Biochemist: The target is the ribosome assembly RNA-binding protein YhbY from Eubacteriales: MINGKQRAMLRKMGNRLDPTIQIGKGGINENVINEARRELFDKELVKISVLRNVPESTKQISDEIARQTGAEVVQVIGRKFVLYKRNEEEPIIML

The starting antibody Fv, numbered sequentially along each chain, is: VH: EVQLQQSGPELEKPGASVKISCKASGYTFTDYTMNWVKQSNGKSLEWIGNIIPLFELVSYNQKFKGRATLTVDKSSSTAYMQLKSLTSEDSAVYYCARSELRSLYLLYWGQGTTLTVSS VL: DIQMTQSPASLSASVGETVTITCRASKNINKKLAWYQQKQGKSPQLLVYNANNLAEGVPSRFSGSGSGTQFSLKINSLQPEDFGSYYCQHYEEFPLTFGGGTKLEIK

The two are predicted to dock like this:
Amino acid sequence: MINGKQRAMLRKMGNRLDPTIQIGKGGINENVINEARRELFDKELVKISVLRNVPESTKQISDEIARQTGAEVVQVIGRKFVLYKRNEEEPIIML
Amino acid sequence: EVQLQQSGPELEKPGASVKISCKASGYTFTDYTMNWVKQSNGKSLEWIGNIIPLFELVSYNQKFKGRATLTVDKSSSTAYMQLKSLTSEDSAVYYCARSELRSLYLLYWGQGTTLTVSS
Amino acid sequence: DIQMTQSPASLSASVGETVTITCRASKNINKKLAWYQQKQGKSPQLLVYNANNLAEGVPSRFSGSGSGTQFSLKINSLQPEDFGSYYCQHYEEFPLTFGGGTKLEIK
């Protein structure tokens, strides 16, 4: 679990990211979860966008993807959110 | 076909600042780490620091912290190293060098930029 | 900071000889060690990474060994193009540091 200082650092880093995963009308599915797992493993920090045709709130989607990937939600802004998961074997972000 | 093309030689006076560029091509700029290395007297190698362009996350050698500034322009795949408050001890060849995100051996090197600081 | 002590500082050898350059770390760096060759007026070039993995395109007469704190670069059957300077570098933690270099001169 990240503390307040670590969260602030991750938010600053996340602000500079472009989304690399997009949640559309298919919602949360196995492909989305697998893609999120791969990106979290590779980069530890990922930004995901939610299309307007998705009925669940961005917060609901972020919480569920975080739960299924073992990630932490760093930030939810509008229809975008940032997830963080430390690569325990070989971390790249030093908090 | 990975190439790191550095800006040309610099001649400066003590107290000035300099900014050296390193333009990357032949790979996805945000997938790797860019390092900066100083070579003094054609021999001594010192790591200045690195930057992860994806996050704009910088790590500095304490020796250079406060004087060196590492930045990137993701849209042009260019890394920059600025050095301020120059002294004659800053006269050296400066290299950019690419490493992986995790394994920090330096596979691709720029051609080097010679900085001369003369009183 | 992890100090890298490289020896010898200079070395003269004949074509066809085998030479060994050593590098000692002040702290356990596991296998996170690289070797570089630098020819006069050129950028360094990676020879070995992870202590014993040859970089692509590097001739097989080069080999690296070691783990922990003691490392070696061996050059079998020296060729004229092997003269120049050699550096070790660790990447266990920040700051990354280099050995002091070995200048290899061919007789």

Structural biologist: Every structure and outcome here comes from computation, with no affinity measured.

Biochemist: What does the first step, VH I52M, L54I and R102K, do?

Structural biologist: It is expected to reduce affinity. In the reference, our running best, VH R102 hydrogen-bonds to the backbone of target F41, D42 and E90, VH L54 rests on target L17 and K43, and VH I52 grazes target I92. Lysine offers fewer hydrogen-bond donors than arginine, but the variant has no reliable pose, so the cause stays open.

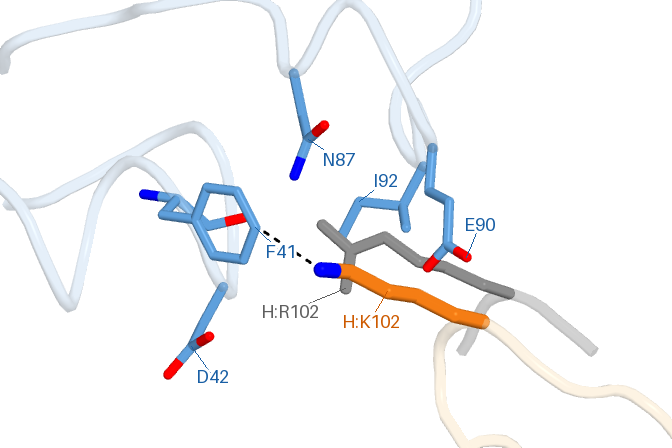
VH R102K beside target F41, D42 and E90, with the old side chain gray, the new orange and the target blue. Only one of the repeated predictions is pictured each time, with dashes for its possible hydrogen bonds; some don't hold up in repeat predictions, and the text doesn't count them.

Biochemist: And VH F55M, L101E and R102K?

Structural biologist: The modelled interface deteriorates. VH F55 lies against target M13, L17, K43, L45 and I93, and VH L101 against K43 and I92. Glutamate may suit that largely nonpolar surface poorly, though the new contacts are too uncertain to read.

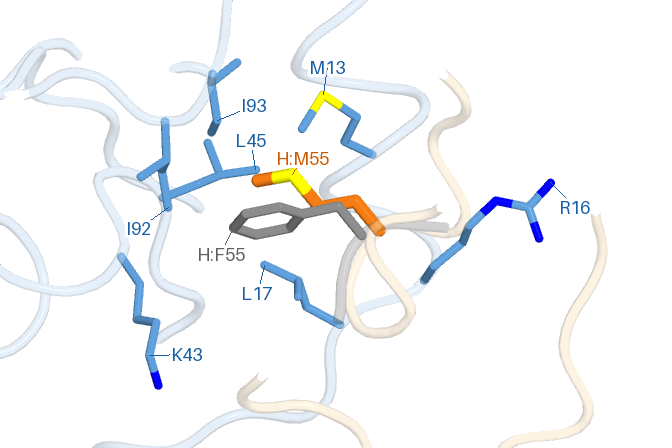
VH F55M near target M13, L17, L45 and I93, with the variant laid onto the earlier design's pose.

Biochemist: What about VH L54Y, L57G and L101S?

Structural biologist: This is expected to be a weaker binder, with no dependable pose. Glycine and serine strip away leucine side chains near target I92, which may cost packing, but I cannot separate that from the tyrosine's effect.

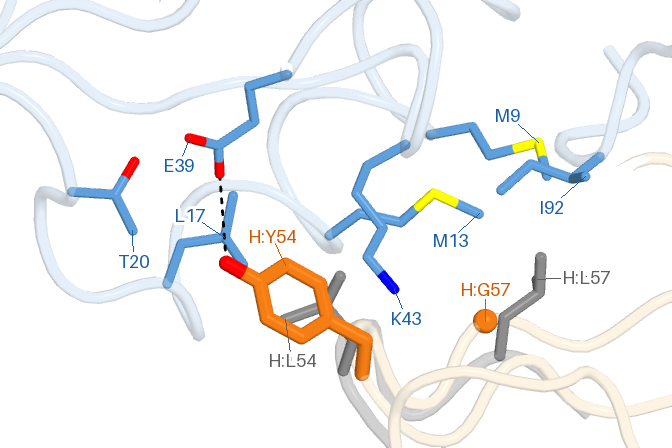
VH L54Y and L57G near target M13, L17, K43 and I92.

Biochemist: Suppose VH L54F comes with F55I.

Structural biologist: The modelled interaction gets much stronger, and both mutations enter the reference. In CDR-H2, VH F54 keeps target L17 and K43 and reaches I92, while VH I55 holds M13, L17 and I93 but gives up K43 and L45. Framework VH K74 gains a salt bridge to target D18, and VH L101 loosens from I92. The ring may fit better one position earlier, though the credit belongs to the pair.

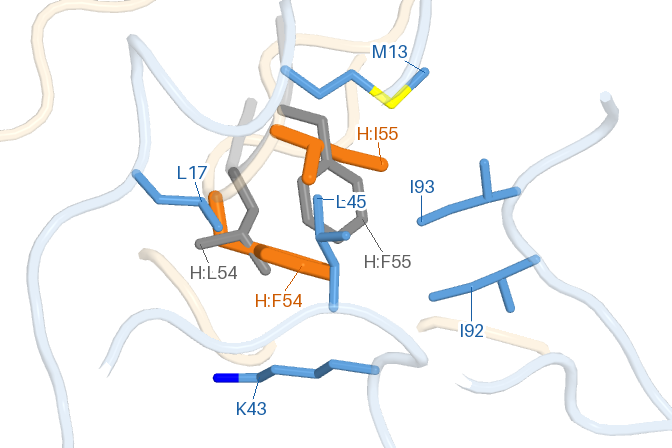
VH L54F and F55I among target M13, L17, K43, I92 and I93.

Biochemist: How does VH L57N fare with VL N30G and E93Y?

Structural biologist: It is expected to reduce affinity sharply. VH L57 only brushes target M13 and I92, and asparagine makes no lasting contact. Neither VL position engages the target before or after, so the contacts hardly explain a drop this large.

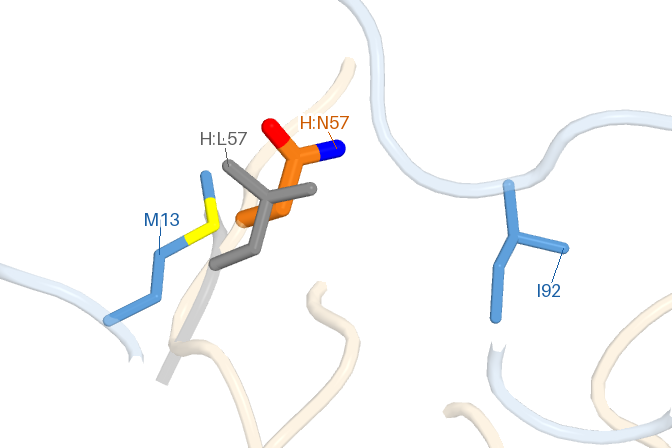
VH L57N near target M13 and I92.

Biochemist: And VH L57Q alone?

Structural biologist: The modelled interface improves greatly, and we keep the glutamine. Where leucine made glancing contact, VH Q57 hydrogen-bonds to the backbone of target I92 and M94 and packs against I93 and M94. Being a methylene longer than asparagine probably lets its amide reach this loop. The gain comes despite losing the bridge from VH K74 to target D18.

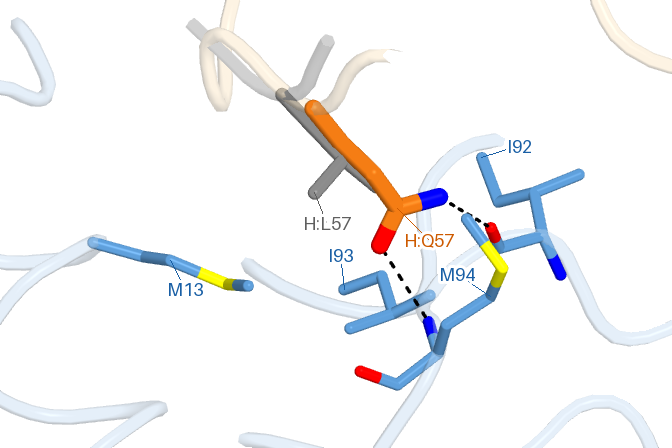
VH L57Q beside target I92, I93 and M94.

Biochemist: What happens with VH D31Y?

Structural biologist: The modelled interaction gets weaker. VH D31, in CDR-H1, forms a salt bridge with target K43, whereas tyrosine just skims that lysine. Losing the charge pair is the likely cost.

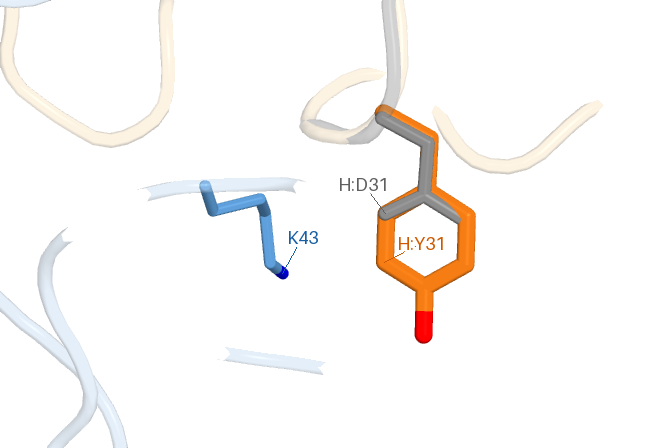
VH D31Y next to target K43.

Biochemist: Take VH L101F and L107H, with VL K31S.

Structural biologist: That is expected to enhance affinity, and all three join the reference. In CDR-H3, VH L101 has only light contact with target D42, K43 and I92; the broader phenylalanine packs against them, and neighbouring VH R102 gains a salt bridge to D42. The other mutated positions make no stable target contact either way, so the ring is the plausible contributor, although it is not isolated here.

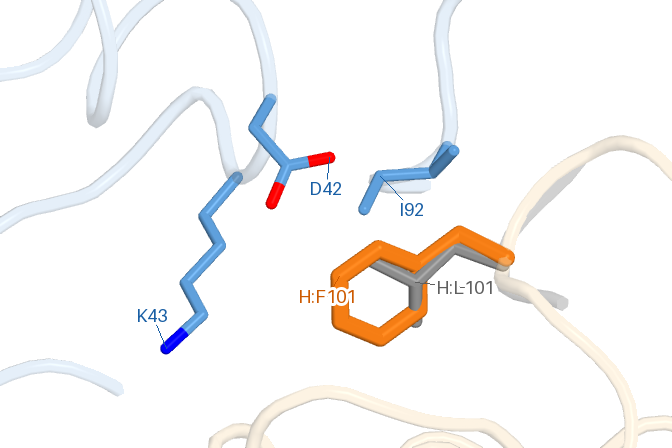
VH L101F against target D42, K43 and I92.

Biochemist: What if that position changes on its own, as VH F101I?

Structural biologist: We expect a much weaker binder. Isoleucine retains target I92 but loses D42 and K43, and the salt bridge from VH R102 to D42 disappears. Hydrophobicity alone seems insufficient: the flat ring apparently spans this patch and helps position the arginine.

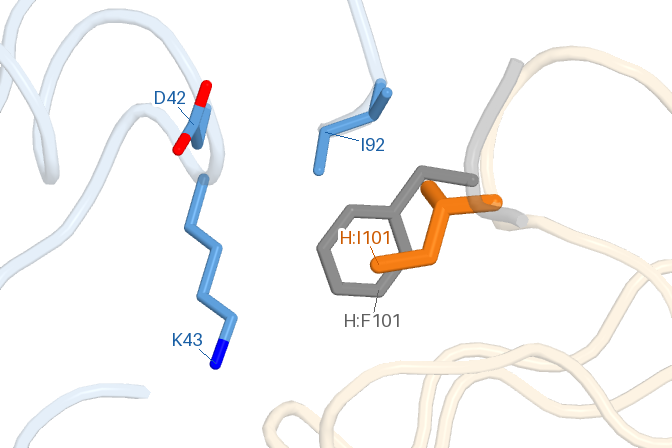
VH F101I near target D42, K43 and I92.

Biochemist: Next, VH I55L, Q57I and F101W?

Structural biologist: The modelled interface deteriorates badly, and no trustworthy pose emerges. Isoleucine cannot reproduce the side-chain hydrogen bonds from VH Q57 to the target backbone. Leucine might fit target M13 differently and tryptophan might crowd its site, but both are conjecture.

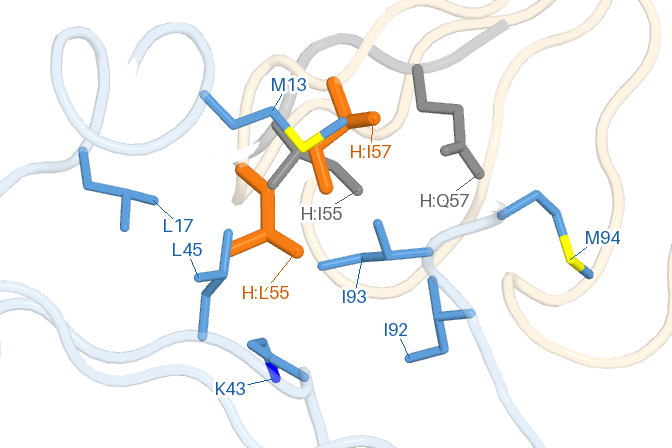
VH I55L and Q57I near target M13, I92, I93 and M94.

Biochemist: How about VH F54G, Q57L and F101E?

Structural biologist: A large loss of affinity is expected. This removes both rings that lie on target K43 and I92, along with the glutamine's amide, and could put a negative charge beside target D42. With the pose uncertain, I cannot apportion the loss.

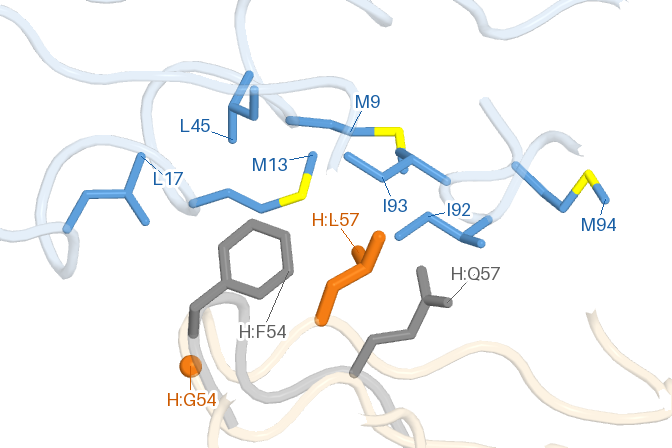
VH Q57L and F54G near target M13, L17, I92 and M94.

Biochemist: And VH F54A with I55L?

Structural biologist: The modelled interaction gets far weaker. Alanine keeps target K43 but cannot reach L17 or I92. VH L55 keeps I93 and trades M13 for L45 and I92, while VH K74 regains its bridge to target D18. Uncovering M13 and L17 probably outweighs those gains.

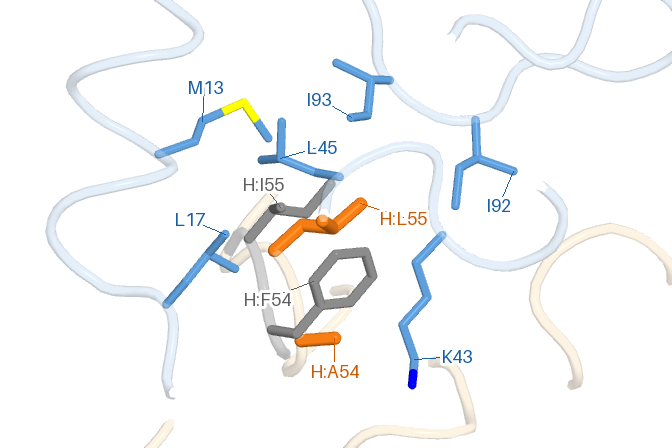
VH I55L and F54A among target M13, L17, K43, L45 and I92.

Biochemist: What comes of VH I55F and R102Y?

Structural biologist: This is expected to be a far weaker binder, with no convincing pose. Tyrosine lacks the charge that pairs VH R102 with target D42, and cannot match its spread of backbone hydrogen bonds. The starting design accommodates VH F55, but it may sit less easily beside VH F54.

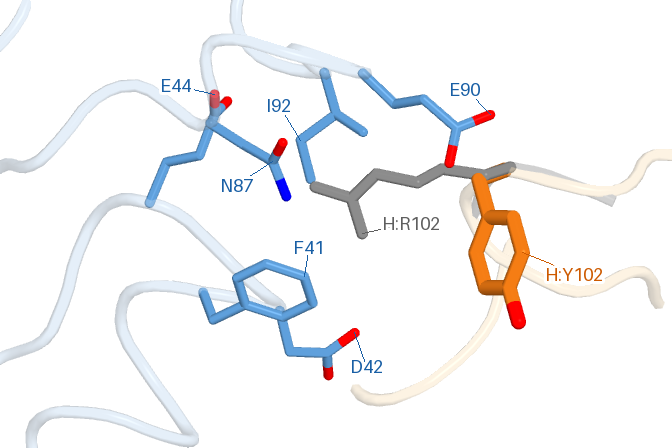
VH R102Y near target F41, D42 and E90, with the variant laid onto the earlier design's pose.

Biochemist: Consider VH T30I, D31E and S59I.

Structural biologist: The modelled interface deteriorates. VH E31 preserves the salt bridge to target K43, but its longer side chain brings negative charge near target D42. VH I30 grazes K43 just as threonine does. VH I59 settles onto target M94, which serine scarcely reaches, and VH I52 onto I92. Repulsion may outweigh that added packing.

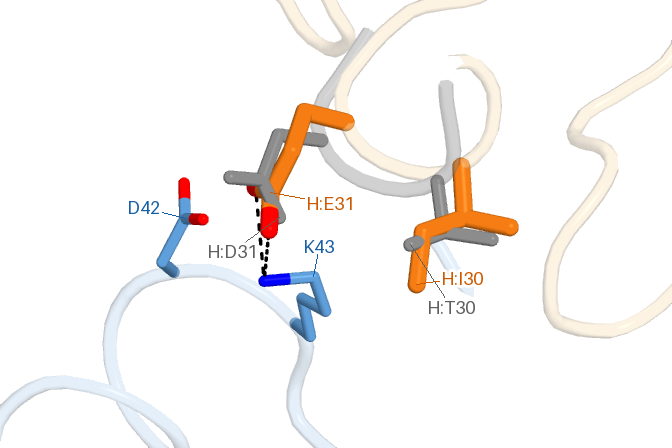
VH D31E and T30I beside target D42 and K43.

Biochemist: What does VH D31Y do now that the reference carries VH F101?

Structural biologist: Again it is expected to reduce affinity. This time tyrosine hydrogen-bonds to target E39, which apparently does not make up for the lost salt bridge to K43.

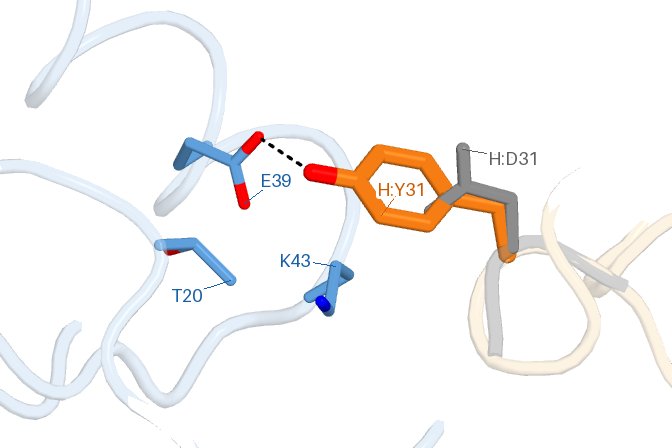
VH D31Y near target T20, E39 and K43.

Biochemist: And VH I55L with R102K?

Structural biologist: The modelled interaction gets much weaker. VH L55 keeps target I93 but lets go of M13. Lysine retains the packing and the hydrogen bonds to the backbone of target F41 and D42, yet loses the one to E90 and the D42 salt bridge. VH F101 also slips off D42, and a new bridge from VL K32 to target E90 does not compensate. Either mutation could be responsible, conservative as both look.

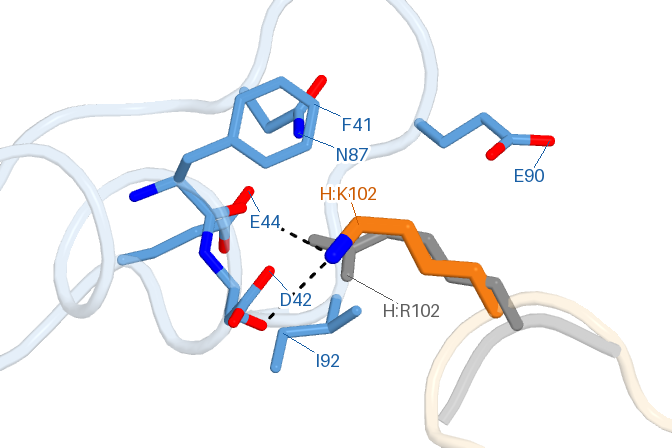
VH R102K beside target F41, D42, E90 and I92.

Biochemist: Which design comes out best overall?

Structural biologist: The one carrying VH L54F, F55I, L57Q, L101F and L107H with VL K31S. It has a confidently modelled interface and is expected to be a much stronger binder than the start.

Its sequence is: VH: EVQLQQSGPELEKPGASVKISCKASGYTFTDYTMNWVKQSNGKSLEWIGNIIPFIEQVSYNQKFKGRATLTVDKSSSTAYMQLKSLTSEDSAVYYCARSEFRSLYLHYWGQGTTLTVSS VL: DIQMTQSPASLSASVGETVTITCRASKNINSKLAWYQQKQGKSPQLLVYNANNLAEGVPSRFSGSGSGTQFSLKINSLQPEDFGSYYCQHYEEFPLTFGGGTKLEIK

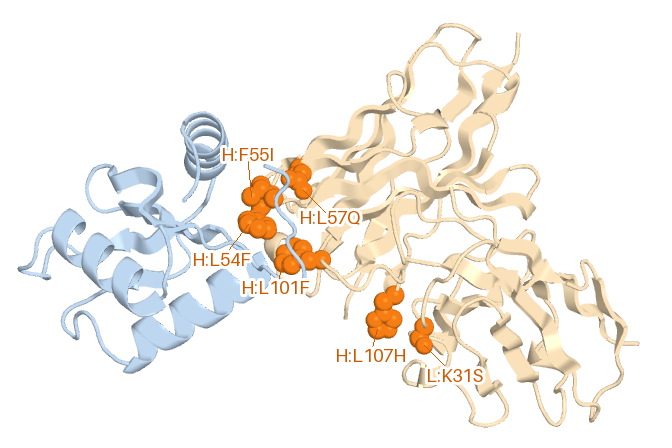
The whole final complex, with the target pale blue, the binder pale orange and side chains that differ from the start as orange spheres.

Biochemist: So what does this target want from a binder?

Structural biologist: The predictions favor a VH-led interface that combines nonpolar packing with well-placed polar groups. Phenylalanines at VH 54 and 101 share target K43 and I92, while isoleucine at VH 55 covers M13 and I93. Glutamine at VH 57 and arginine at VH 102 hydrogen-bond to the target's backbone, and aspartate at VH 31 pairs with K43. VH E56 and K74 both engage target R16, though neither is varied.

The predictions argue most directly against isoleucine at VH 101 and losing the charge at VH 31. On evidence from combined mutations, they also disfavor shrinking VH 54, leucine at VH 55, replacing VH Q57 or R102, and bringing an acid close to target D42.